Biochemist: The target is phosphoribosylglycinamide formyltransferase from an Acidobacteriota bacterium, possibly one domain of it.
Target: MALSGQQLSSADARREELIEICAGLPEIVIEPAGETHLSLRIRKKIFSYYLFDHHGDGKIALCCKSNLNEQRRLVRDDPESFFVPAYLGSKGWIAIRLDLDEVDWSTVTELLRRAYQELAPRKLAALVDSAG
Starting binder: MKEERKLRVARRIAEQYLKYRRQQPDASPEEQRALAARYAGLAGLVFGFSPKNPEKREKAFAKFLEEYLKSQ

Here is the predicted structure of the unmutated complex.
């Protein structure tokens, strides 16, 4: 099995896992951003980016809107998975690696839900809590 | 393998679409079409349909949704 073939298959799986999680967010809009990235938006507000192969390195990350306290805590507690994204980091966004062998999808879901709920209309945000 | 995963994700998309559609009993025809188009867009990302072909995306999603409902 070629490493590049396994890497491409894993990238498809990560992207599709993300889409599956996002299908549970009311009125979610996912759009391509360039050739390999996705933007995740609620109404007119982007709350997350999926970044594939951003520097030609084959790495996959999800950047989510958060806050500086949470950003610092996550990076401190698990620096292998979390990092401060360029540009958006000063605004409290957090990035999580999705290309590691063990991705904590429950944490990814929580990060996406929190970012979504901060920006979504109150009615839509409430549907995420009750729907699980 | 990757076909099974795509079908699993598409079924989840259909499930979520139907859930939210049922939560909007007073939605106008325009609002109903917008919801359907949004979820057809999600499904199109899974199956690789171009955003330049919204009619194709919507037809494919409607057909998938029909089959999903038969399988419930």
């Amino acid at each position: 099995m070629a490493l590049s073939g396994q890497q491409l298959s894993s990238a498809d799986a990560r992207r599709e896992e993300l889409i599956e999680i996002c299908a549970g967010l009311p009125e979610i809009v996912i759009e391509p951003a360039g050739e390999t990235h996705l933007s995740l938006r609620i109404r007119k507000k982007i709350f997350s980016y999926y970044l594939f192969d951003h520097h030609g390195d084959g790495k996959i990350a999800l950047c989510c809107k958060s806050n500086l306290n949470e950003q610092r805590r996550l990076v401190r507690d698990d620096p292998e998975s979390f990092f401060v994204p360029a540009y958006l980091g000063s605004k409290g966004w957090i990035a999580i690696r999705l290309d590691l062998d063990e991705v904590d999808w429950s944490t990814v879901t929580e990060l996406l839900r929190r970012a979504y709920q901060e920006l979504a209309p109150r009615k839509l945000a409430a549907l995420v809590d009750s729907a699980g | 393998m990757k076909e099974e995963r795509k079908l699993r994700v598409a079924r989840r998309i259909a499930e979520q679409y139907l859930k939210y559609r049922r939560q909007q009993p007073d939605a106008s025809p325009e609002e109903q079409r917008a919801l359907a188009a949004r979820y057809a867009g999600l499904a199109g990302l899974v199956f690789g349909f171009s955003p330049k072909n919204p009619e194709k995306r919507e037809k494919a999603f409607a057909k998938f949704l029909e089959e999903y409902l038969k399988s419930q």
Every structure and every statement about binding here comes from a structure prediction model; no assay has measured any of it.

Biochemist: The first mutant carries R38W and L42V, both in the binder's second helix. R38 lies along the target's E27 and V29, and L42 packs against I28 and I30. Would you expect the pair to help this binder engage the target?

Structural biologist: No, it is predicted to hinder engagement badly, so the starting design remains the running best. The model no longer settles on a way to dock the mutant. Tryptophan gives up a positive charge near the target's E27, and valine fills less space than leucine, so either change could plausibly hurt.

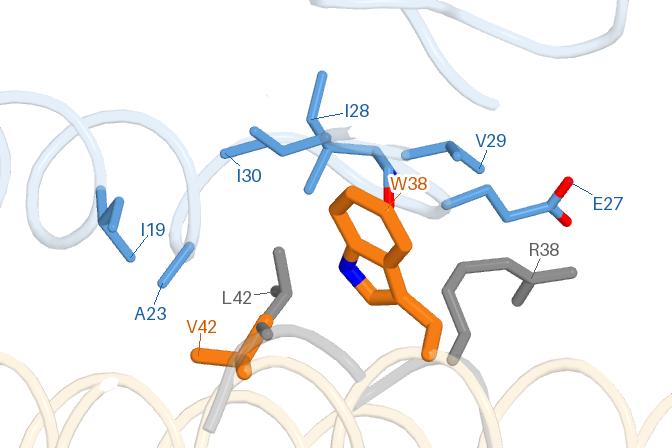
Binder mutations R38W and L42V near target residues E27, I28, V29 and I30, with the old side chains gray, the new ones orange and the target's residues blue. Dashes in these pictures mark polar contacts in a single prediction; a bond that most other predictions lack is treated as absent in the text.

Biochemist: Next, on the same design, Q16L and L45V. Q16, in the first helix, rests on the target's A23 and G24. L45, in the second, packs on I30 and P32, and its backbone hydrogen-bonds to R15. Which binds more tightly, mutant or running best?

Structural biologist: The running best, by a wide predicted margin, and it stays in place. The mutant has no dependable docked arrangement. Valine's smaller side chain may fill the space by I30 and P32 less well, but the effect of Q16L can't be separated from it.

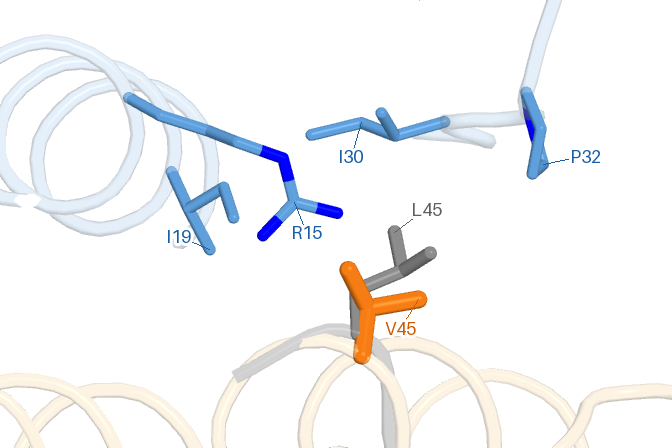
Binder mutation L45V, laid onto the earlier design's pose, near target residues R15, I19, I30 and P32.

Biochemist: Now R8N and R38K. R8, in the first helix, forms salt bridges with the target's E17 and E20; R38 is the residue beside E27 and V29. What is the expected affinity change?

Structural biologist: A large decrease, so nothing is carried forward. The docking prediction becomes unreliable. Asparagine has no charge to offer two glutamates, a likely cost. Lysine keeps its charge at 38, so that half is harder to blame, though it isn't cleared.

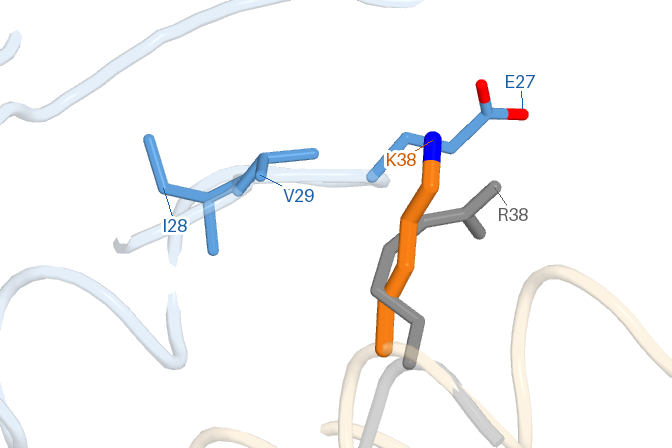
Binder mutation R38K near target residues E27, I28 and V29.

Biochemist: R5E and V9I both fall in the first helix. R5 packs on the target's A13 and E16 and has a salt bridge with E16; V9 packs on E16 and E20. Does this pair help engagement?

Structural biologist: No, the prediction is much poorer engagement, and the running best is unchanged. No trustworthy interface is left to read. R5E probably matters, since it sets a negative charge against the target's own glutamate. V9I is a milder change, not tested alone here.

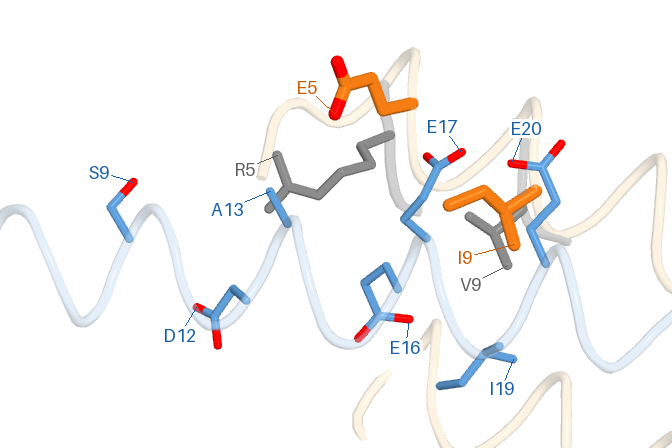
Binder mutations V9I and R5E near target residues A13, E16, I19 and E20.

Biochemist: The next mutant has I13Q in the first helix and Y39W in the second. I13 makes only light contact with the target's I19 and A23, and Y39 lies loosely near A23, L25, P26 and E27. How does it compare with the running best?

Structural biologist: The running best is predicted to bind far more tightly and is kept. The mutant's placement on the target is uncertain. Glutamine puts a polar group where isoleucine faced greasy I19, which may contribute; the bulkier tryptophan may too.

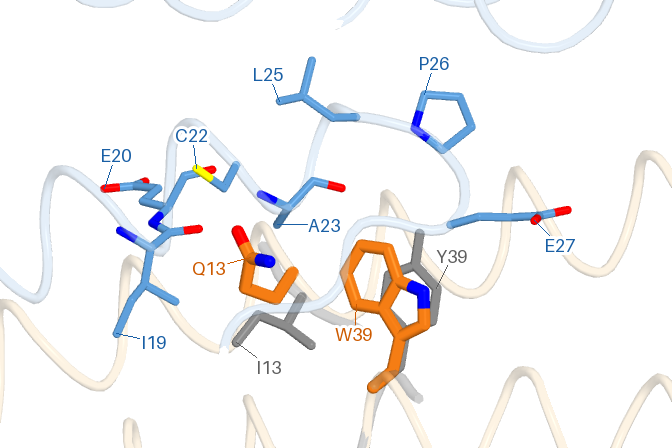
Binder mutations Y39W and I13Q, laid onto the earlier design's pose, near target residues I19, A23, L25, P26 and E27.

Biochemist: K6R and L42F, then. K6, in the first helix, packs on the target's E16 and pairs with its charge; L42 sits on I28 and I30. What change in affinity do you expect?

Structural biologist: A steep predicted loss, and the starting design still leads. The model can't place this mutant with confidence. Arginine preserves the charge facing E16, so the larger ring at 42 is the likelier suspect, as an inference only.

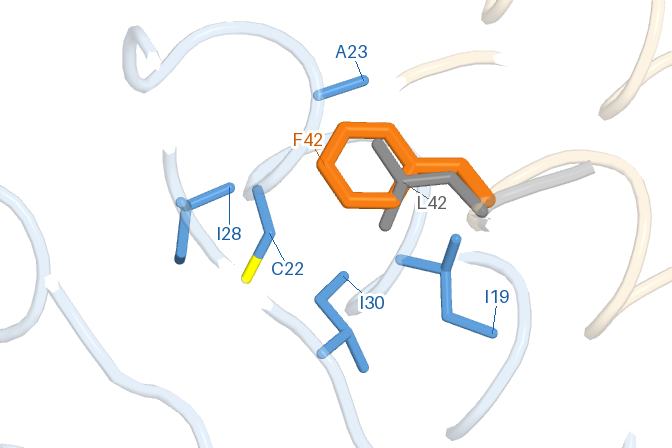
Binder mutation L42F near target residues I19, A23, I28 and I30.

Biochemist: A60V and F64I are in the third helix, where neither original residue has a steady contact with the target. Would you expect them to help?

Structural biologist: Yes, the mutant is predicted to engage the target better, and both mutations are carried into the new running best. V60 and I64 don't touch the target either, and L42 even loses its packing on I28. The contacts therefore don't explain the gain; an effect within the binder itself is possible but not shown.

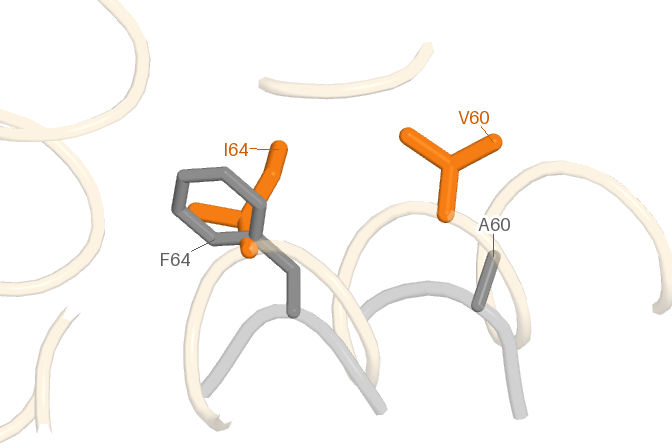
Binder mutations A60V and F64I, with no target residue close enough to be drawn.

Biochemist: On that updated design, Y20W and L42W. Y20, in the first helix, hydrogen-bonds through its side chain to the backbone of the target's G24 and packs on G24, P26 and L127. L42 now packs on I19, A23 and I30. Which binds more tightly?

Structural biologist: The running best, with the mutant predicted to be far weaker and set aside. Its docked position is lost. Two tryptophans are a lot of added bulk for surfaces that already fit closely, though the pair doesn't show which one does the harm.

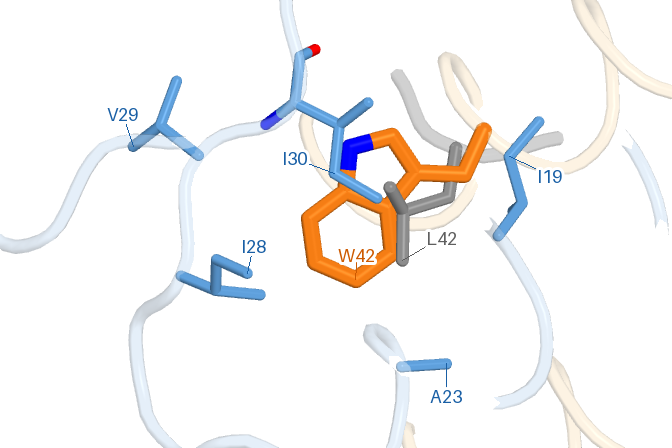
Binder mutation L42W near target residues I19, A23, I28, V29 and I30.

Biochemist: V9I returns, this time with Y39F. V9 packs on the target's E16 and E20. Y39 packs on A23, and its side chain hydrogen-bonds to A23's backbone. What is the expected affinity change?

Structural biologist: A marked decrease, so the running best holds. Again there is no firm prediction of how the mutant docks. Phenylalanine lacks the hydroxyl and so can't make that hydrogen bond, a plausible cause. V9I has now appeared in two poor pairs, but never by itself.

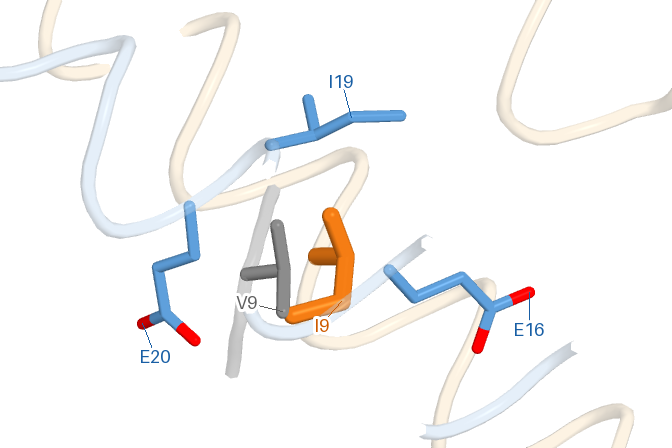
Binder mutation V9I near target residues E16, I19 and E20.

Biochemist: Y20F and Y39K alter the same two tyrosines: Y20 on the target's G24, P26 and L127 with its bond to G24's backbone, and Y39 on A23 with its bond to that backbone. Does this mutant engage the target better?

Structural biologist: Yes, better engagement is predicted, and both mutations join the running best. F20 gives up the hydrogen bond but packs on L25 as well as G24, P26 and L127. K39 keeps the bond to A23's backbone. Elsewhere, V9 gains packing on I19 and the binder's K19 a salt bridge with D129, while R12 comes near the like-charged R113. A greasier ring among greasy neighbors may help, but the two mutations aren't separated.

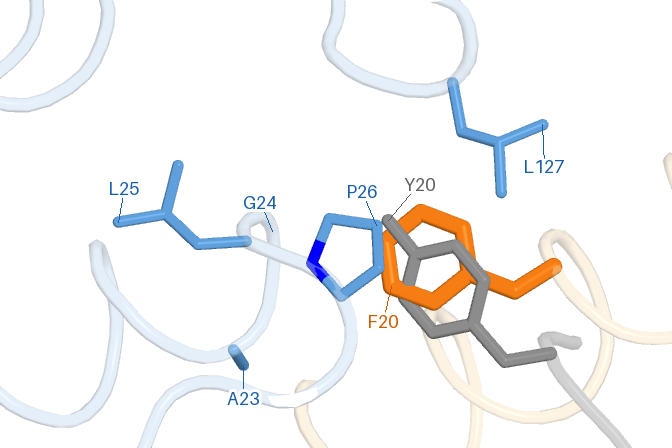
Binder mutation Y20F near target residues G24, L25, P26 and L127.

Biochemist: From this new reference, V9T and Q16I, both in the first helix. V9 packs on the target's E16, I19 and E20, and Q16 on A23 and G24. Mutant or running best?

Structural biologist: The running best, which is predicted to bind much more tightly and is retained. The mutant yields no pose worth trusting. Threonine is more polar than valine, a poorer match for I19, while Q16I swaps a polar residue for a greasy one; either could be responsible.

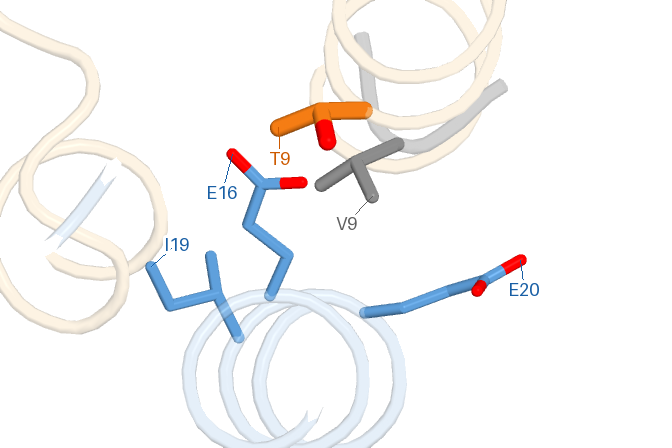
Binder mutation V9T, laid onto the earlier design's pose, near target residues E16, I19 and E20.

Biochemist: K39H and L42N, in the second helix. K39 hydrogen-bonds to the backbone of the target's A23, and L42 packs on I19, A23, I28 and I30. What happens to affinity?

Structural biologist: It is expected to fall sharply, and the running best stays. The binder shifts on the target. H39 loses its steady contact, and N42 keeps only I30. I13 gains A23 and L45 gains P32, but R8 loses packing on E20 and V9 loses I19. A polar asparagine suits that greasy pocket poorly, the likeliest reason.

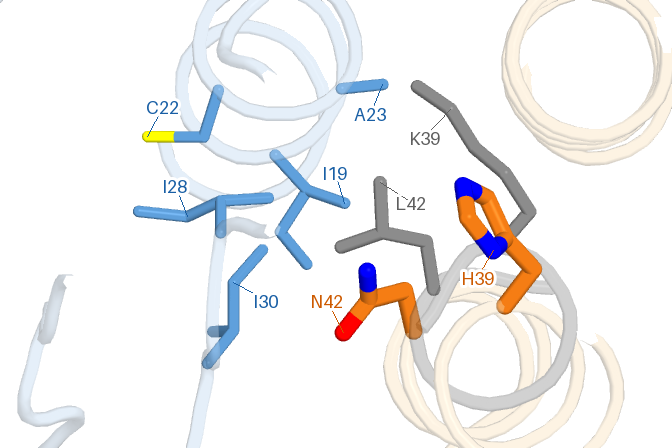
Binder mutations L42N and K39H near target residues I19, A23, I28 and I30.

Biochemist: V9R and F20Y, in the first helix. V9 touches the target's E16, I19 and E20; F20 packs on G24, L25, P26 and L127. Would this pair help?

Structural biologist: No, it is predicted to hinder engagement severely, so neither mutation is kept. The binder moves, and both new residues end up without steady contact. R5's packing on E16 and R8's salt bridge with E17 go too. Tyrosine served at 20 in earlier running bests, so suspicion leans toward the large, charged arginine replacing a small greasy residue.

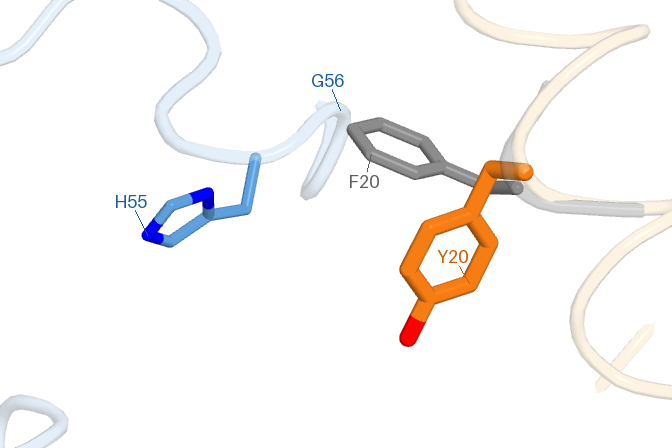
Binder mutation F20Y, with the old binder laid onto the new pose, near target residues H55 and G56.

Biochemist: F20H comes with Q24F, in the loop after the first helix. F20 has the contacts just described, and Q24 packs on the target's L127. Which is the tighter binder?

Structural biologist: The running best, by a large predicted margin; it remains. The mutant can't be docked reliably. Histidine is more polar than phenylalanine and likely less at home beside L25, P26 and L127. Q24F's share is unknown.

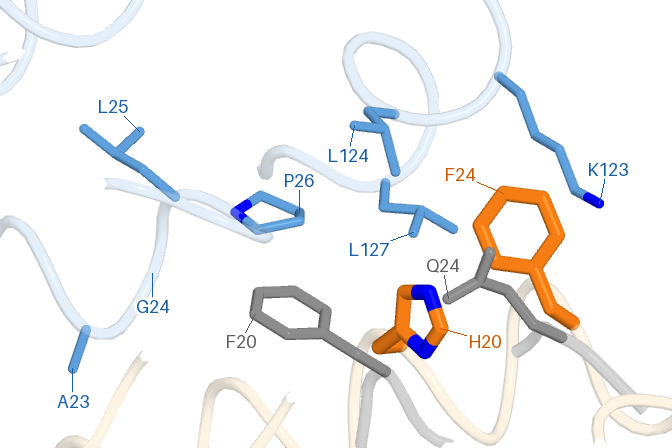
Binder mutations F20H and Q24F, laid onto the earlier design's pose, near target residues G24, L25, P26 and L127.

Biochemist: R5V in the first helix and L45K in the second. R5 packs on the target's A13 and E16 and pairs with E16's charge; L45 packs on I30. What is the expected affinity change?

Structural biologist: A large drop, leaving the running best as it was. The predicted interface falls apart. Valine can't pair with E16, and lysine brings a charge to greasy I30; both look unfavorable.

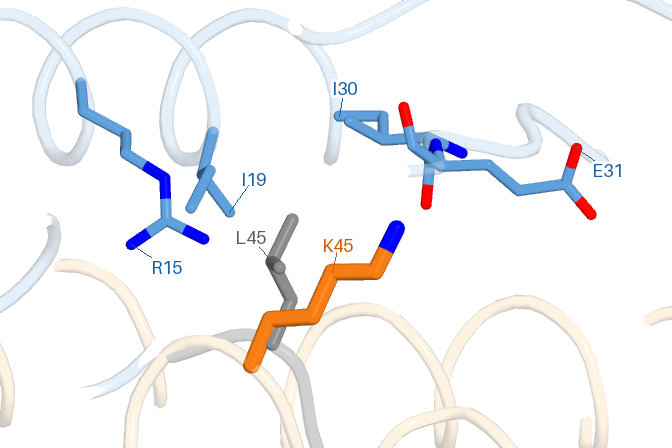
Binder mutation L45K, laid onto the earlier design's pose, near target residues R15, I19 and I30.

Biochemist: K2S, near the start of the chain, and R5Y. K2 only grazes the target's E16, whereas R5 packs on A13 and E16 and holds the salt bridge. Does engagement improve?

Structural biologist: No, much weaker engagement is predicted, and the running best is unchanged. The model finds no dependable pose. Both mutations remove positive charge near E16, and R5 had far more contact to lose, so it is the likelier culprit.

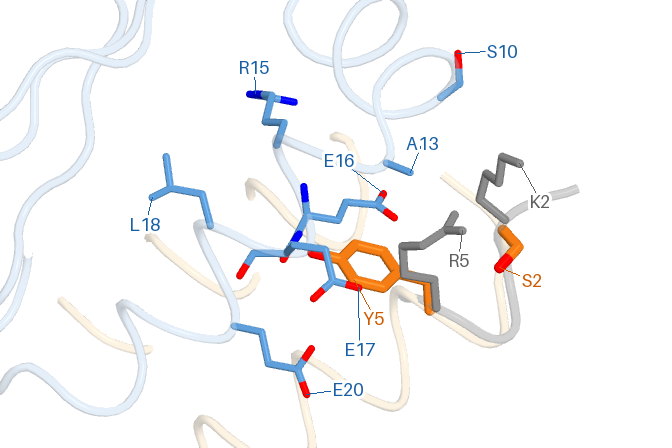
Binder mutations R5Y and K2S, laid onto the earlier design's pose, near target residues A13, E16, E17 and E20.

Biochemist: Which design comes out on top, then?

Structural biologist: The one carrying A60V, F64I, Y20F and Y39K. It is predicted to bind far better than the starting design, with a confidently modelled interface.
Final binder: MKEERKLRVARRIAEQYLKFRRQQPDASPEEQRALAARKAGLAGLVFGFSPKNPEKREKVFAKILEEYLKSQ

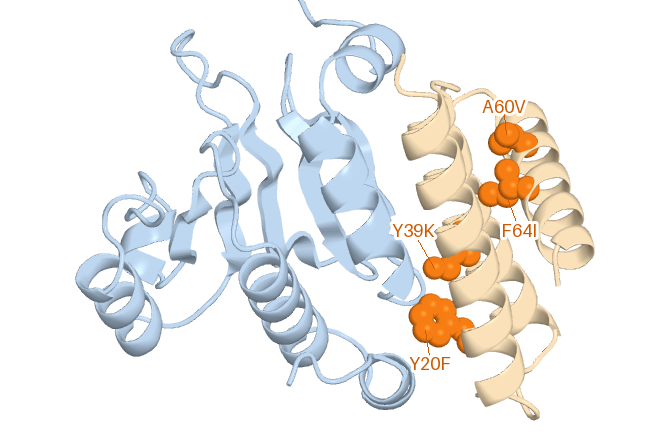
The whole final complex, with the target pale blue, the binder pale orange and the side chains that differ from the start as orange spheres.

Biochemist: So what does this target want from a binder?

Structural biologist: The predictions favor a positively charged edge on the first helix: R5, R8 and R12 facing the target's E16, E17 and E20. Mutants that drop the charge at 5 or 8 all fare badly, though always alongside a second mutation. Between the helices, the predictions favor modest greasy residues: V9 on I19, L42 on I19, A23, I28 and I30, and L45 on I30. Larger, smaller and polar replacements at 42 all appear in poor mutants.

Biochemist: And positions 20 and 39?

Structural biologist: At 20, an aromatic ring against G24, L25, P26 and L127; phenylalanine and tyrosine both appear in running bests, while tryptophan and histidine appear only in poor pairs. At 39, a side chain that hydrogen-bonds to A23's backbone, as tyrosine and lysine do. Q16 is best left alone on present evidence. What to avoid is negative charge facing the glutamates, polar groups in the greasy patch, and extra bulk at 42. Since every mutant pairs two mutations, these remain leanings, and testing them singly would sharpen them. The gain from A60V and F64I is also a reminder that residues away from the interface can matter to the prediction.